Client: The target is a ribosome-associated protein from Bacillota, possibly a single domain of it: MYKEIKIQEEYIKLDQLLKMADLVQSGGHAKLMIQDGMVKLNGIKEYQRGKKIRVGDVVEIQGNKVKVIE

The starting design is a 94-residue minibinder: SELKAILREADQLLSIILDIQRGGPNAEPEPEEVDEEDLEGRSREQVLELVEQLIEASEELRRRARRAGYSRRVRRIIREVRAALREARRRLLQ

This is the structural model for those sequences.
Amino acid sequence: MYKEIKIQEEYIKLDQLLKMADLVQSGGHAKLMIQDGMVKLNGIKEYQRGKKIRVGDVVEIQGNKVKVIE
Amino acid sequence: SELKAILREADQLLSIILDIQRGGPNAEPEPEEVDEEDLEGRSREQVLELVEQLIEASEELRRRARRAGYSRRVRRIIREVRAALREARRRLLQ
Repeated sequence: MYKEIKIQEEYIKLDQLLKMADLVQSGGHAKLMIQDGMVKLNGIKEYQRGKKIRVGDVVEIQGNKVKVIE
Repeated sequence: SELKAILREADQLLSIILDIQRGGPNAEPEPEEVDEEDLEGRSREQVLELVEQLIEASEELRRRARRAGYSRRVRRIIREVRAALREARRRLLQ
């Protein structure tokens, strides 16, 4: 699945993005998925829940991709 | 621990790589703060995989910077990042 998420601020935190895109059920679910290495940012595994995600970035979790747009 | 320290550095280097990817020739990269809780529990294999992915991404940046004529400052930062990543890999493999 592929989604685009529009942000108006400079960035969105990784765990917040996953929740906004409905790819996790809760903040706790996001934490577990990120800490288990199930999330990639621009093709690279990301372990930081608070990583700043910016316009143009692509996040992938379990075969689902989210692109952040303006 | 040494593994945790390497992961912290790798995540900081990742932030620099991301900034260069986003900003190109005029990037002003900076490391982001790292949440210590998120550094816990990683295996040596997981950290090595991350470092290998970063080395590959940094090599792509080096090639792009050469072809596109990035500033000497940005090219120097790329070289420093690559050196740090290779050192991190060496520590993981010993």

Where do they meet?

Consultant: Mostly along the target's loop residues from Leu41 to Arg54. There, Leu41, Ile44 and Tyr47 offer nonpolar surface, while Glu46 sits among the basic Lys45, Arg49, Lys51, Lys52 and Arg54. The binder covers this site with two helices and an acidic connecting loop. All structures and binding outcomes here are computational estimates, and none has been measured.

Client: What does Asp11→Lys do in the binder's first helix?

Consultant: Computed binding goes down. Asp11 forms a salt bridge with target Lys51, despite lying near target Glu46. Lysine only grazes target Gln48, the pose shifts, and binder Ser15 loses its hydrogen bond to Lys51. Losing both links to Lys51 may explain the drop.

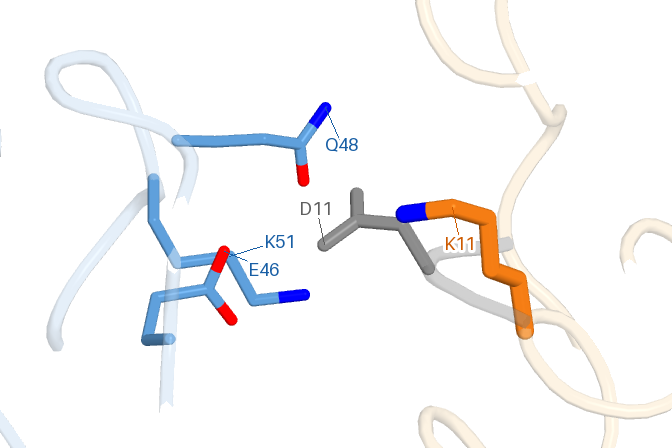
Asp11→Lys near target Glu46, Gln48 and Lys51, with the old side chain gray, the new one orange and target residues blue. In every panel, a dashed line is a polar contact in that particular model; only those that persist from model to model count as bonds in the text.

Client: And Leu50→Met, in the second helix?

Consultant: It scores far below the starting design. Leu50 rests against target Tyr47, and methionine yields no reliable placement of the binder. A longer, more flexible side chain may fit that ring poorly.

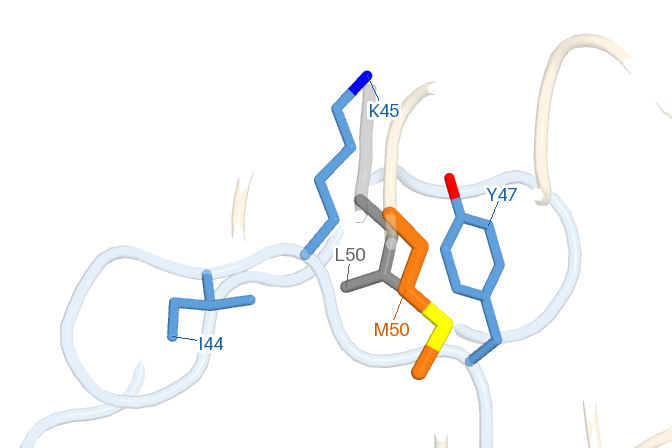
Leu50→Met beside target Ile44, Lys45 and Tyr47.

Client: How does Asp11→Phe/Leu18→Ala/Gln53→Met fare?

Consultant: Computed binding goes down sharply, with no dependable pose. In the first helix, Leu18 covers target Leu41 and Asn42. In the second, Gln53 touches target Ile44 and hydrogen-bonds to the target's Lys45 backbone. Alanine removes bulk and methionine cannot replace an amide, but this step isolates none of the three changes.

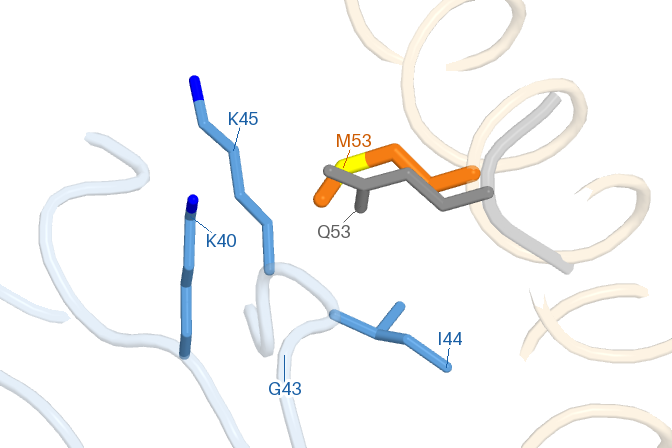
Gln53→Met with target Lys40, Gly43, Ile44 and Lys45.

Client: What about Leu18→Glu/Asp35→Pro/Leu39→Ala?

Consultant: That scores far below the start and cannot be placed with confidence. Glutamate brings charge to a packing position, while proline removes the loop's Asp35 salt bridge to target Arg49. Either could hurt. Binder Leu39 only brushes target Gln48, though its change may also contribute.

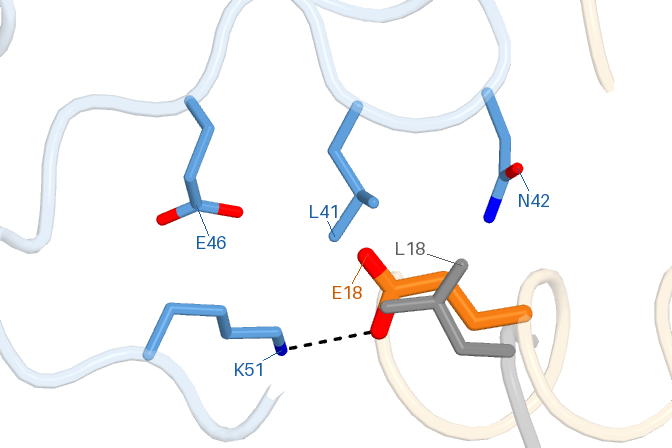
Leu18→Glu among target Leu41, Asn42, Glu46 and Lys51.

Client: Within the loop, what comes of Glu32→Asp/Glu37→Ser/Arg42→Met?

Consultant: Computed binding goes down. Binder position 32 switches its salt bridge from target Lys51 to Arg54, and Ser37 gives up bridges to target Lys31 and Arg49. Met42 still meets target Tyr47 but loses the hydrogen bond to the target's Gln35 backbone. These losses seem to outweigh new contacts elsewhere.

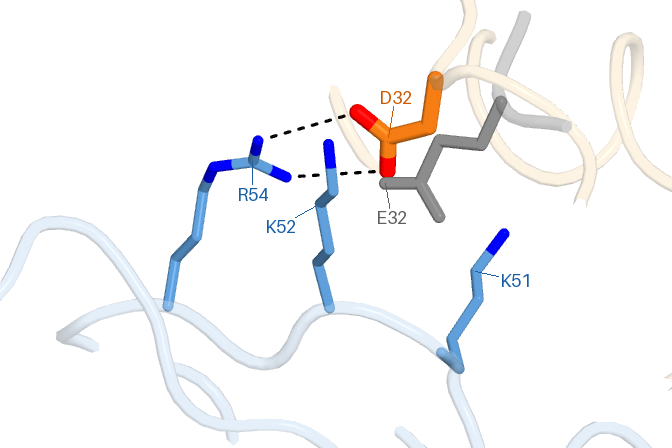
Glu32→Asp near target Lys51, Lys52 and Arg54.

Client: And Arg42→Gln by itself?

Consultant: Computed binding goes up substantially, and this becomes the incumbent, the design that subsequent steps build on. Like arginine, glutamine bonds to the target's Gln35 backbone and lies against its Tyr47. Binder Asp11 gains hydrogen bonds to target Gln48 and Lys51, while binder Glu32 trades Lys51 for target Arg54. Shedding a positive charge near a basic surface while retaining a hydrogen-bond donor plausibly helps.

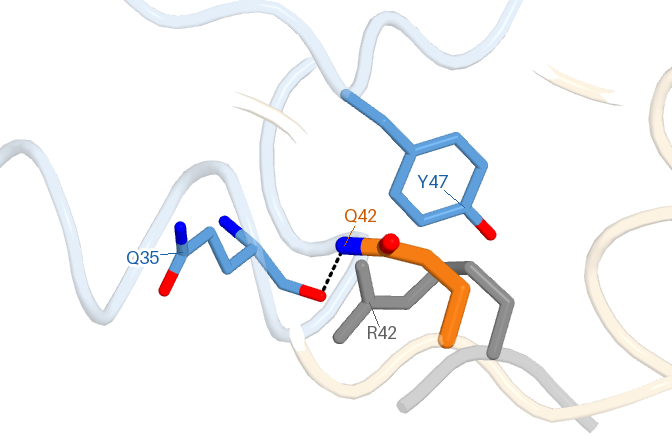
Arg42→Gln beside target Gln35 and Tyr47.

Client: With Gln42 in place, what does Leu18→Val do?

Consultant: It scores far below the incumbent. Leucine sits against target Leu41 and Asn42, whereas valine merely skims Asn42 and target Asp57. Valine is still nonpolar, so its shorter reach is the likely problem.

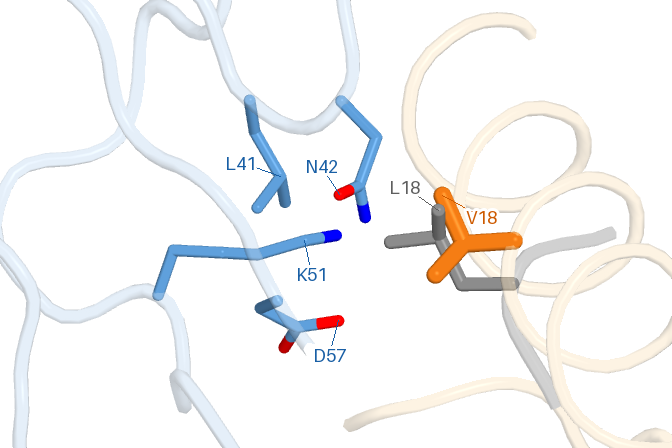
Leu18→Val with target Leu41, Asn42, Lys51 and Asp57.

Client: How about Asp11→His/Leu18→Thr/Glu40→Asn?

Consultant: Computed binding goes down. His11 keeps a hydrogen bond to target Gln48 but lacks the salt bridge to target Lys51. Thr18, like valine, falls short of target Leu41. Binder loop position 40 hardly meets target Gln35 either way, so the other two changes are likelier causes.

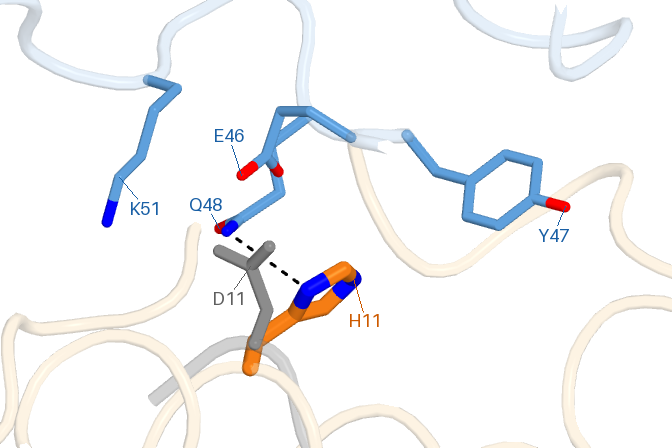
Asp11→His near target Glu46, Tyr47, Gln48 and Lys51.

Client: What happens with Asp11→Ser?

Consultant: Computed binding holds about level, and the incumbent stays. Serine gives up aspartate's bonds to target Gln48 and Lys51, but binder Glu32 and Glu37 pick up salt bridges to target Lys51 and Arg49. They may compensate, making Asp11 dispensable.

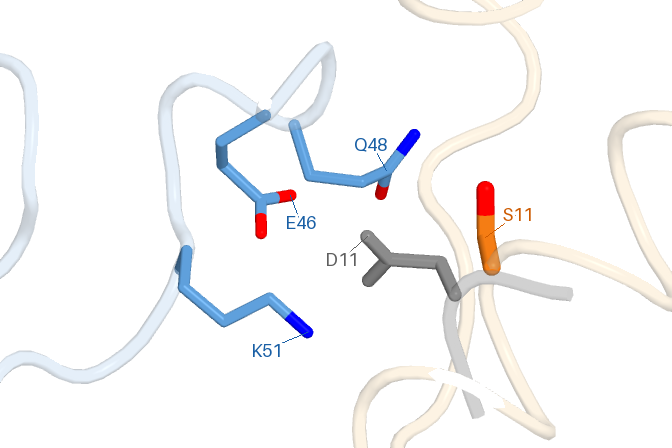
Asp11→Ser beside target Glu46, Gln48 and Lys51.

Client: And Leu18→Glu/Arg22→Ala/Asp35→Glu?

Consultant: This step scores far below the incumbent and gives no trustworthy pose. Arg22, on the first helix, lies along target Arg54 and pairs with target Asp57, which alanine cannot do. Leu18 again gives way to a charge, and Asp35, which has a backbone hydrogen bond with target Gln48, is lengthened. Their effects cannot be separated.

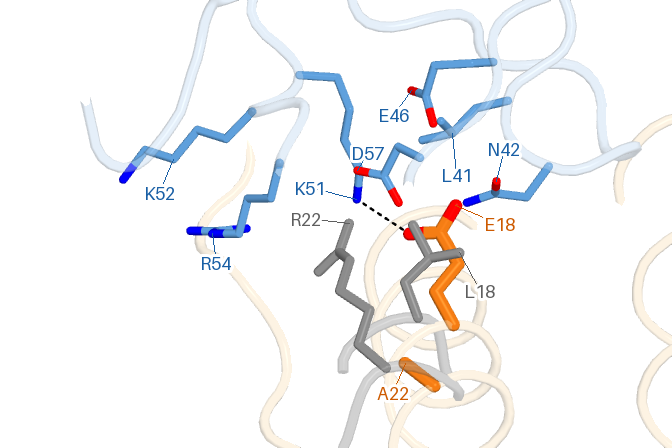
Leu18→Glu/Arg22→Ala with target residues including Leu41, Asn42, Arg54 and Asp57.

Client: What does Gln46→Asn do in the second helix?

Consultant: Computed binding goes down steeply. In the incumbent, Gln46 hydrogen-bonds to the target's Asp36 backbone and leans on its Tyr47. Asparagine loses the bond and scarcely reaches the ring, suggesting that the same amide is now one carbon too short.

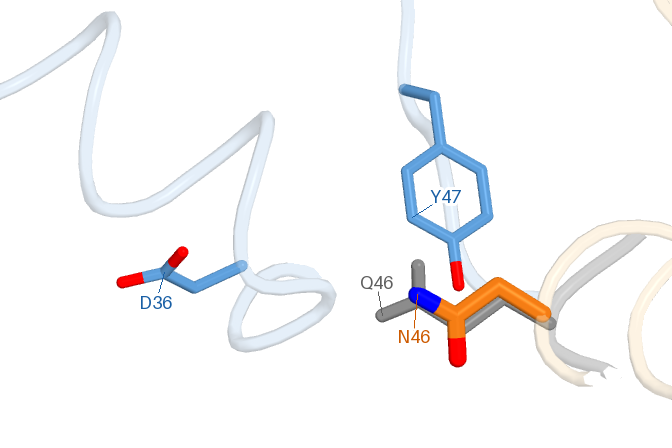
Gln46→Asn beside target Asp36 and Tyr47.

Client: And Leu50→Ile?

Consultant: It scores far below the incumbent, with no reliable pose to inspect. Isoleucine has leucine's size but branches closer to the backbone. Together with the methionine result, this suggests that leucine's particular shape matters beside target Tyr47.

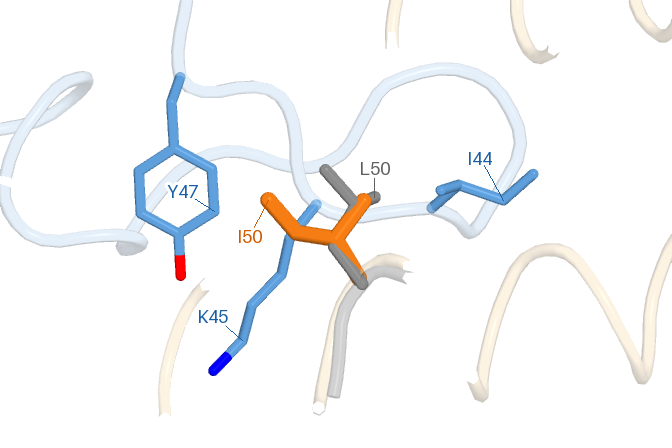
Leu50→Ile near target Ile44, Lys45 and Tyr47.

Client: Where does Asp11→Arg/Asp35→Ser/Asp38→Thr land?

Consultant: It scores far below the incumbent. Arg11 gains a salt bridge to target Glu46 but sits near the target's positive Lys51. Ser35 preserves the backbone bond to target Gln48. Thr38 loses aspartate's packing against target Gln48 and Arg49 and its hydrogen bonds to target Gln35 and Gly50. Removing three acids probably suits this basic site poorly.

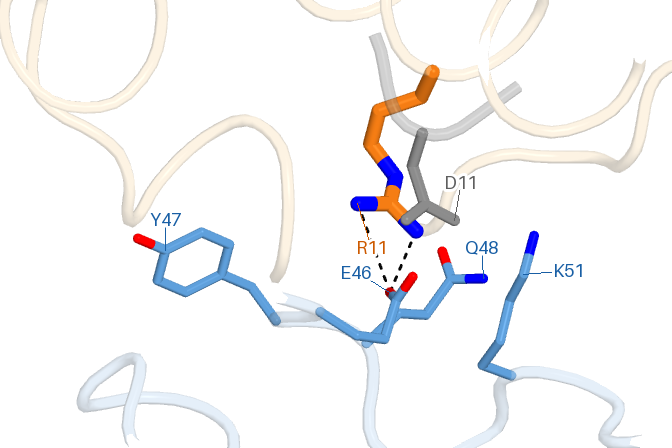
Asp11→Arg among target Glu46, Tyr47, Gln48 and Lys51.

Client: What about Asp38→Arg/Gln46→Tyr/Gln53→Leu?

Consultant: Computed binding goes down a long way, and the binder's placement is uncertain. All three original residues hydrogen-bond to the target's backbone, at Gly50, Asp36 and Lys45 respectively. Arg38 might also repel target Arg49, but no single cause can be assigned.

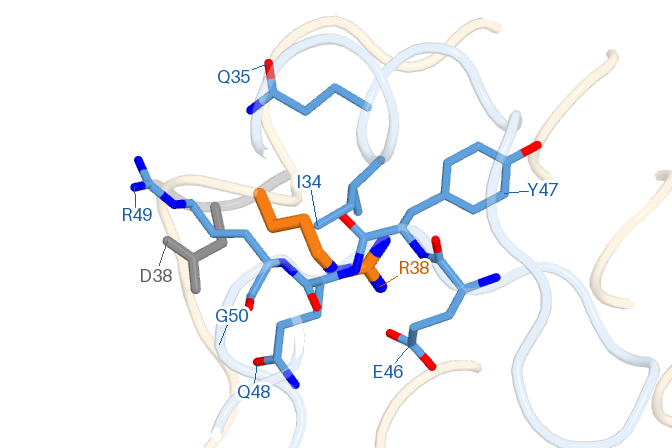
Asp38→Arg laid onto the earlier design's pose, near target Gln35, Tyr47, Gln48, Arg49 and Gly50.

Client: How does Asp11→Phe/Leu14→Arg/Ser43→Thr fare?

Consultant: It scores above the incumbent, and all three changes carry forward. In the first helix, Leu14 touches only target Ile44. Arg14 keeps that contact, hydrogen-bonds to the target backbone at Leu41 and Ile44, and forms a salt bridge with target Glu46, despite nearby target Lys51. Phe11 exchanges polar bonds for packing against target Tyr47 and Gln48. Binder loop position 43 has no lasting contact before or after. Arg14 looks influential, but the gain belongs to the combination.

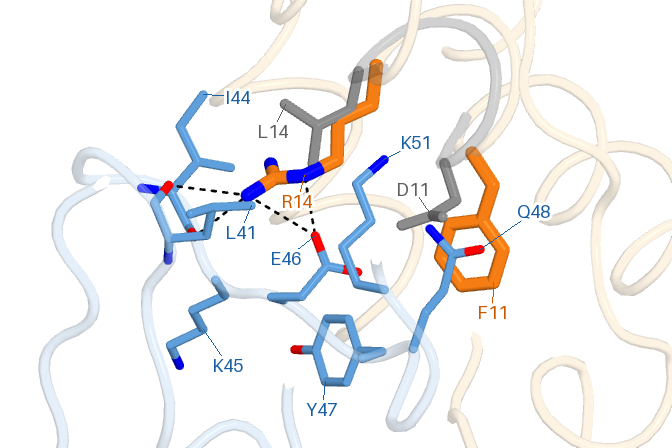
Asp11→Phe/Leu14→Arg with target residues including Leu41, Ile44, Glu46, Tyr47 and Gln48.

Client: From there, what does Val34→Leu/Asp38→Tyr/Gln42→Met do?

Consultant: Computed binding goes down markedly. Binder loop position 34 still just grazes target Gln48, and Met42 stays against target Tyr47. Tyr38 extends beyond aspartate's Gln48 contact to target Gln35 and Arg49. However, binder Glu37 loses its bridge to Arg49 and binder Gln46 leaves Tyr47, so the added bulk may displace useful neighbors.

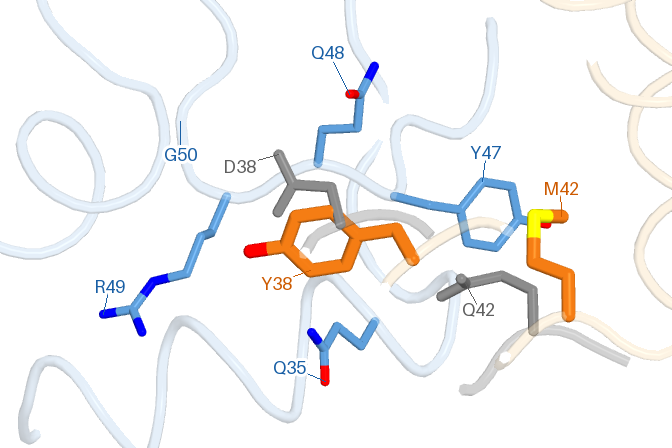
Asp38→Tyr/Gln42→Met near target Gln35, Tyr47, Gln48, Arg49 and Gly50.

Client: And Arg22→Glu/Glu40→Leu/Glu49→Asp?

Consultant: That scores far below the incumbent, without a credible pose. Arg22 now bonds to the target's Lys52 backbone as well as its Asp57, and glutamate would put an acid beside that acid. Shortening Glu49 in the second helix could strain its salt bridge to target Lys45. Binder Glu40 has little contact to lose, though each change's share is unknown.

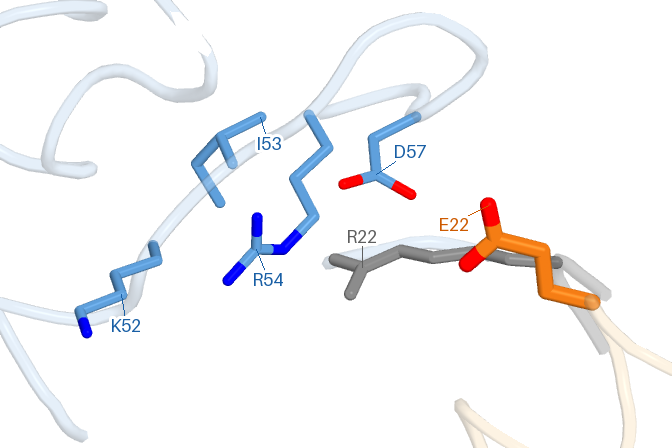
Arg22→Glu beside target Lys52, Ile53, Arg54 and Asp57.

Client: What about Asp38→Tyr alone?

Consultant: Computed binding goes down sharply. Tyrosine rests on target Gln35 instead of Gln48. Binder Glu37 again loses target Arg49, and binder Gln42 and Gln46 both lose their packing against target Tyr47. This change is damaging by itself, perhaps because a bulky neutral ring unsettles the loop.

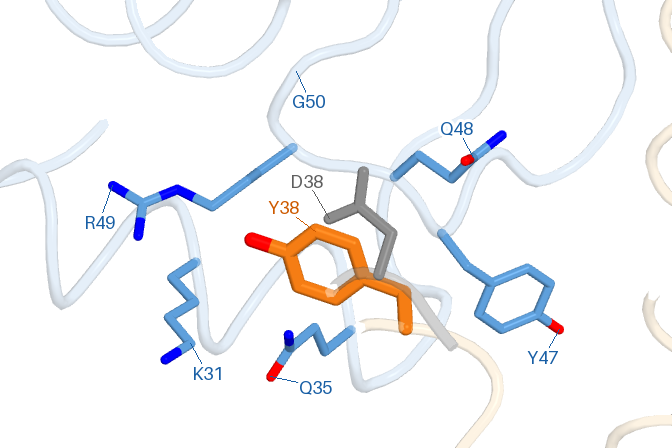
Asp38→Tyr with target Lys31, Gln35, Tyr47, Gln48, Arg49 and Gly50.

Client: Which design comes out best overall?

Consultant: The one carrying Asp11→Phe/Leu14→Arg/Arg42→Gln/Ser43→Thr. It scores far above the start, and its interface is predicted with confidence. Its sequence is: SELKAILREAFQLRSIILDIQRGGPNAEPEPEEVDEEDLEGQTREQVLELVEQLIEASEELRRRARRAGYSRRVRRIIREVRAALREARRRLLQ

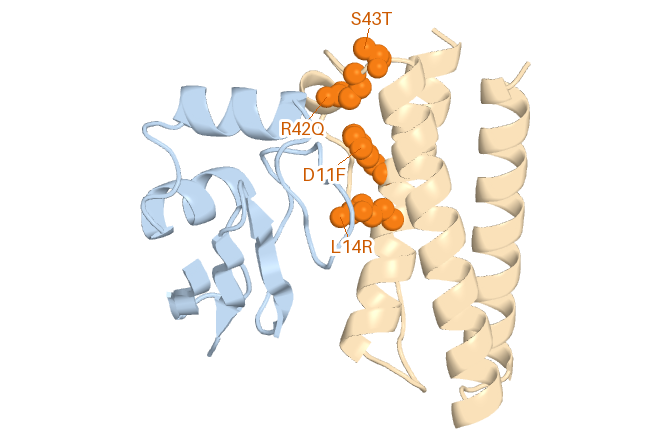
The final complex, with the target pale blue, the binder pale orange and side chains that differ from the start as orange spheres.

Client: So what does this target want from a binder?

Consultant: The predictions favor close coverage of target Tyr47 by binder Phe11, Gln42, Gln46 and Leu50, and of target Ile44 by binder Arg14, Gln53 and Leu54. Glutamine is preferred to arginine at binder position 42. Position 11 is more adaptable, accepting aspartate, serine or, alongside Arg14, phenylalanine.

They also favor locally matched charges. Binder Glu32, Asp35, Glu37 and Glu49 supply acids for target Lys51, Arg49 and Lys45, while binder Arg14 and Arg22 each reach both a target acid and target backbone.

On the binder, the predictions argue against lysine at 11, tyrosine at 38 and shortening Leu18 or Gln46. Even methionine or isoleucine in place of Leu50 fares poorly, so reach and shape appear to matter as much as chemical class.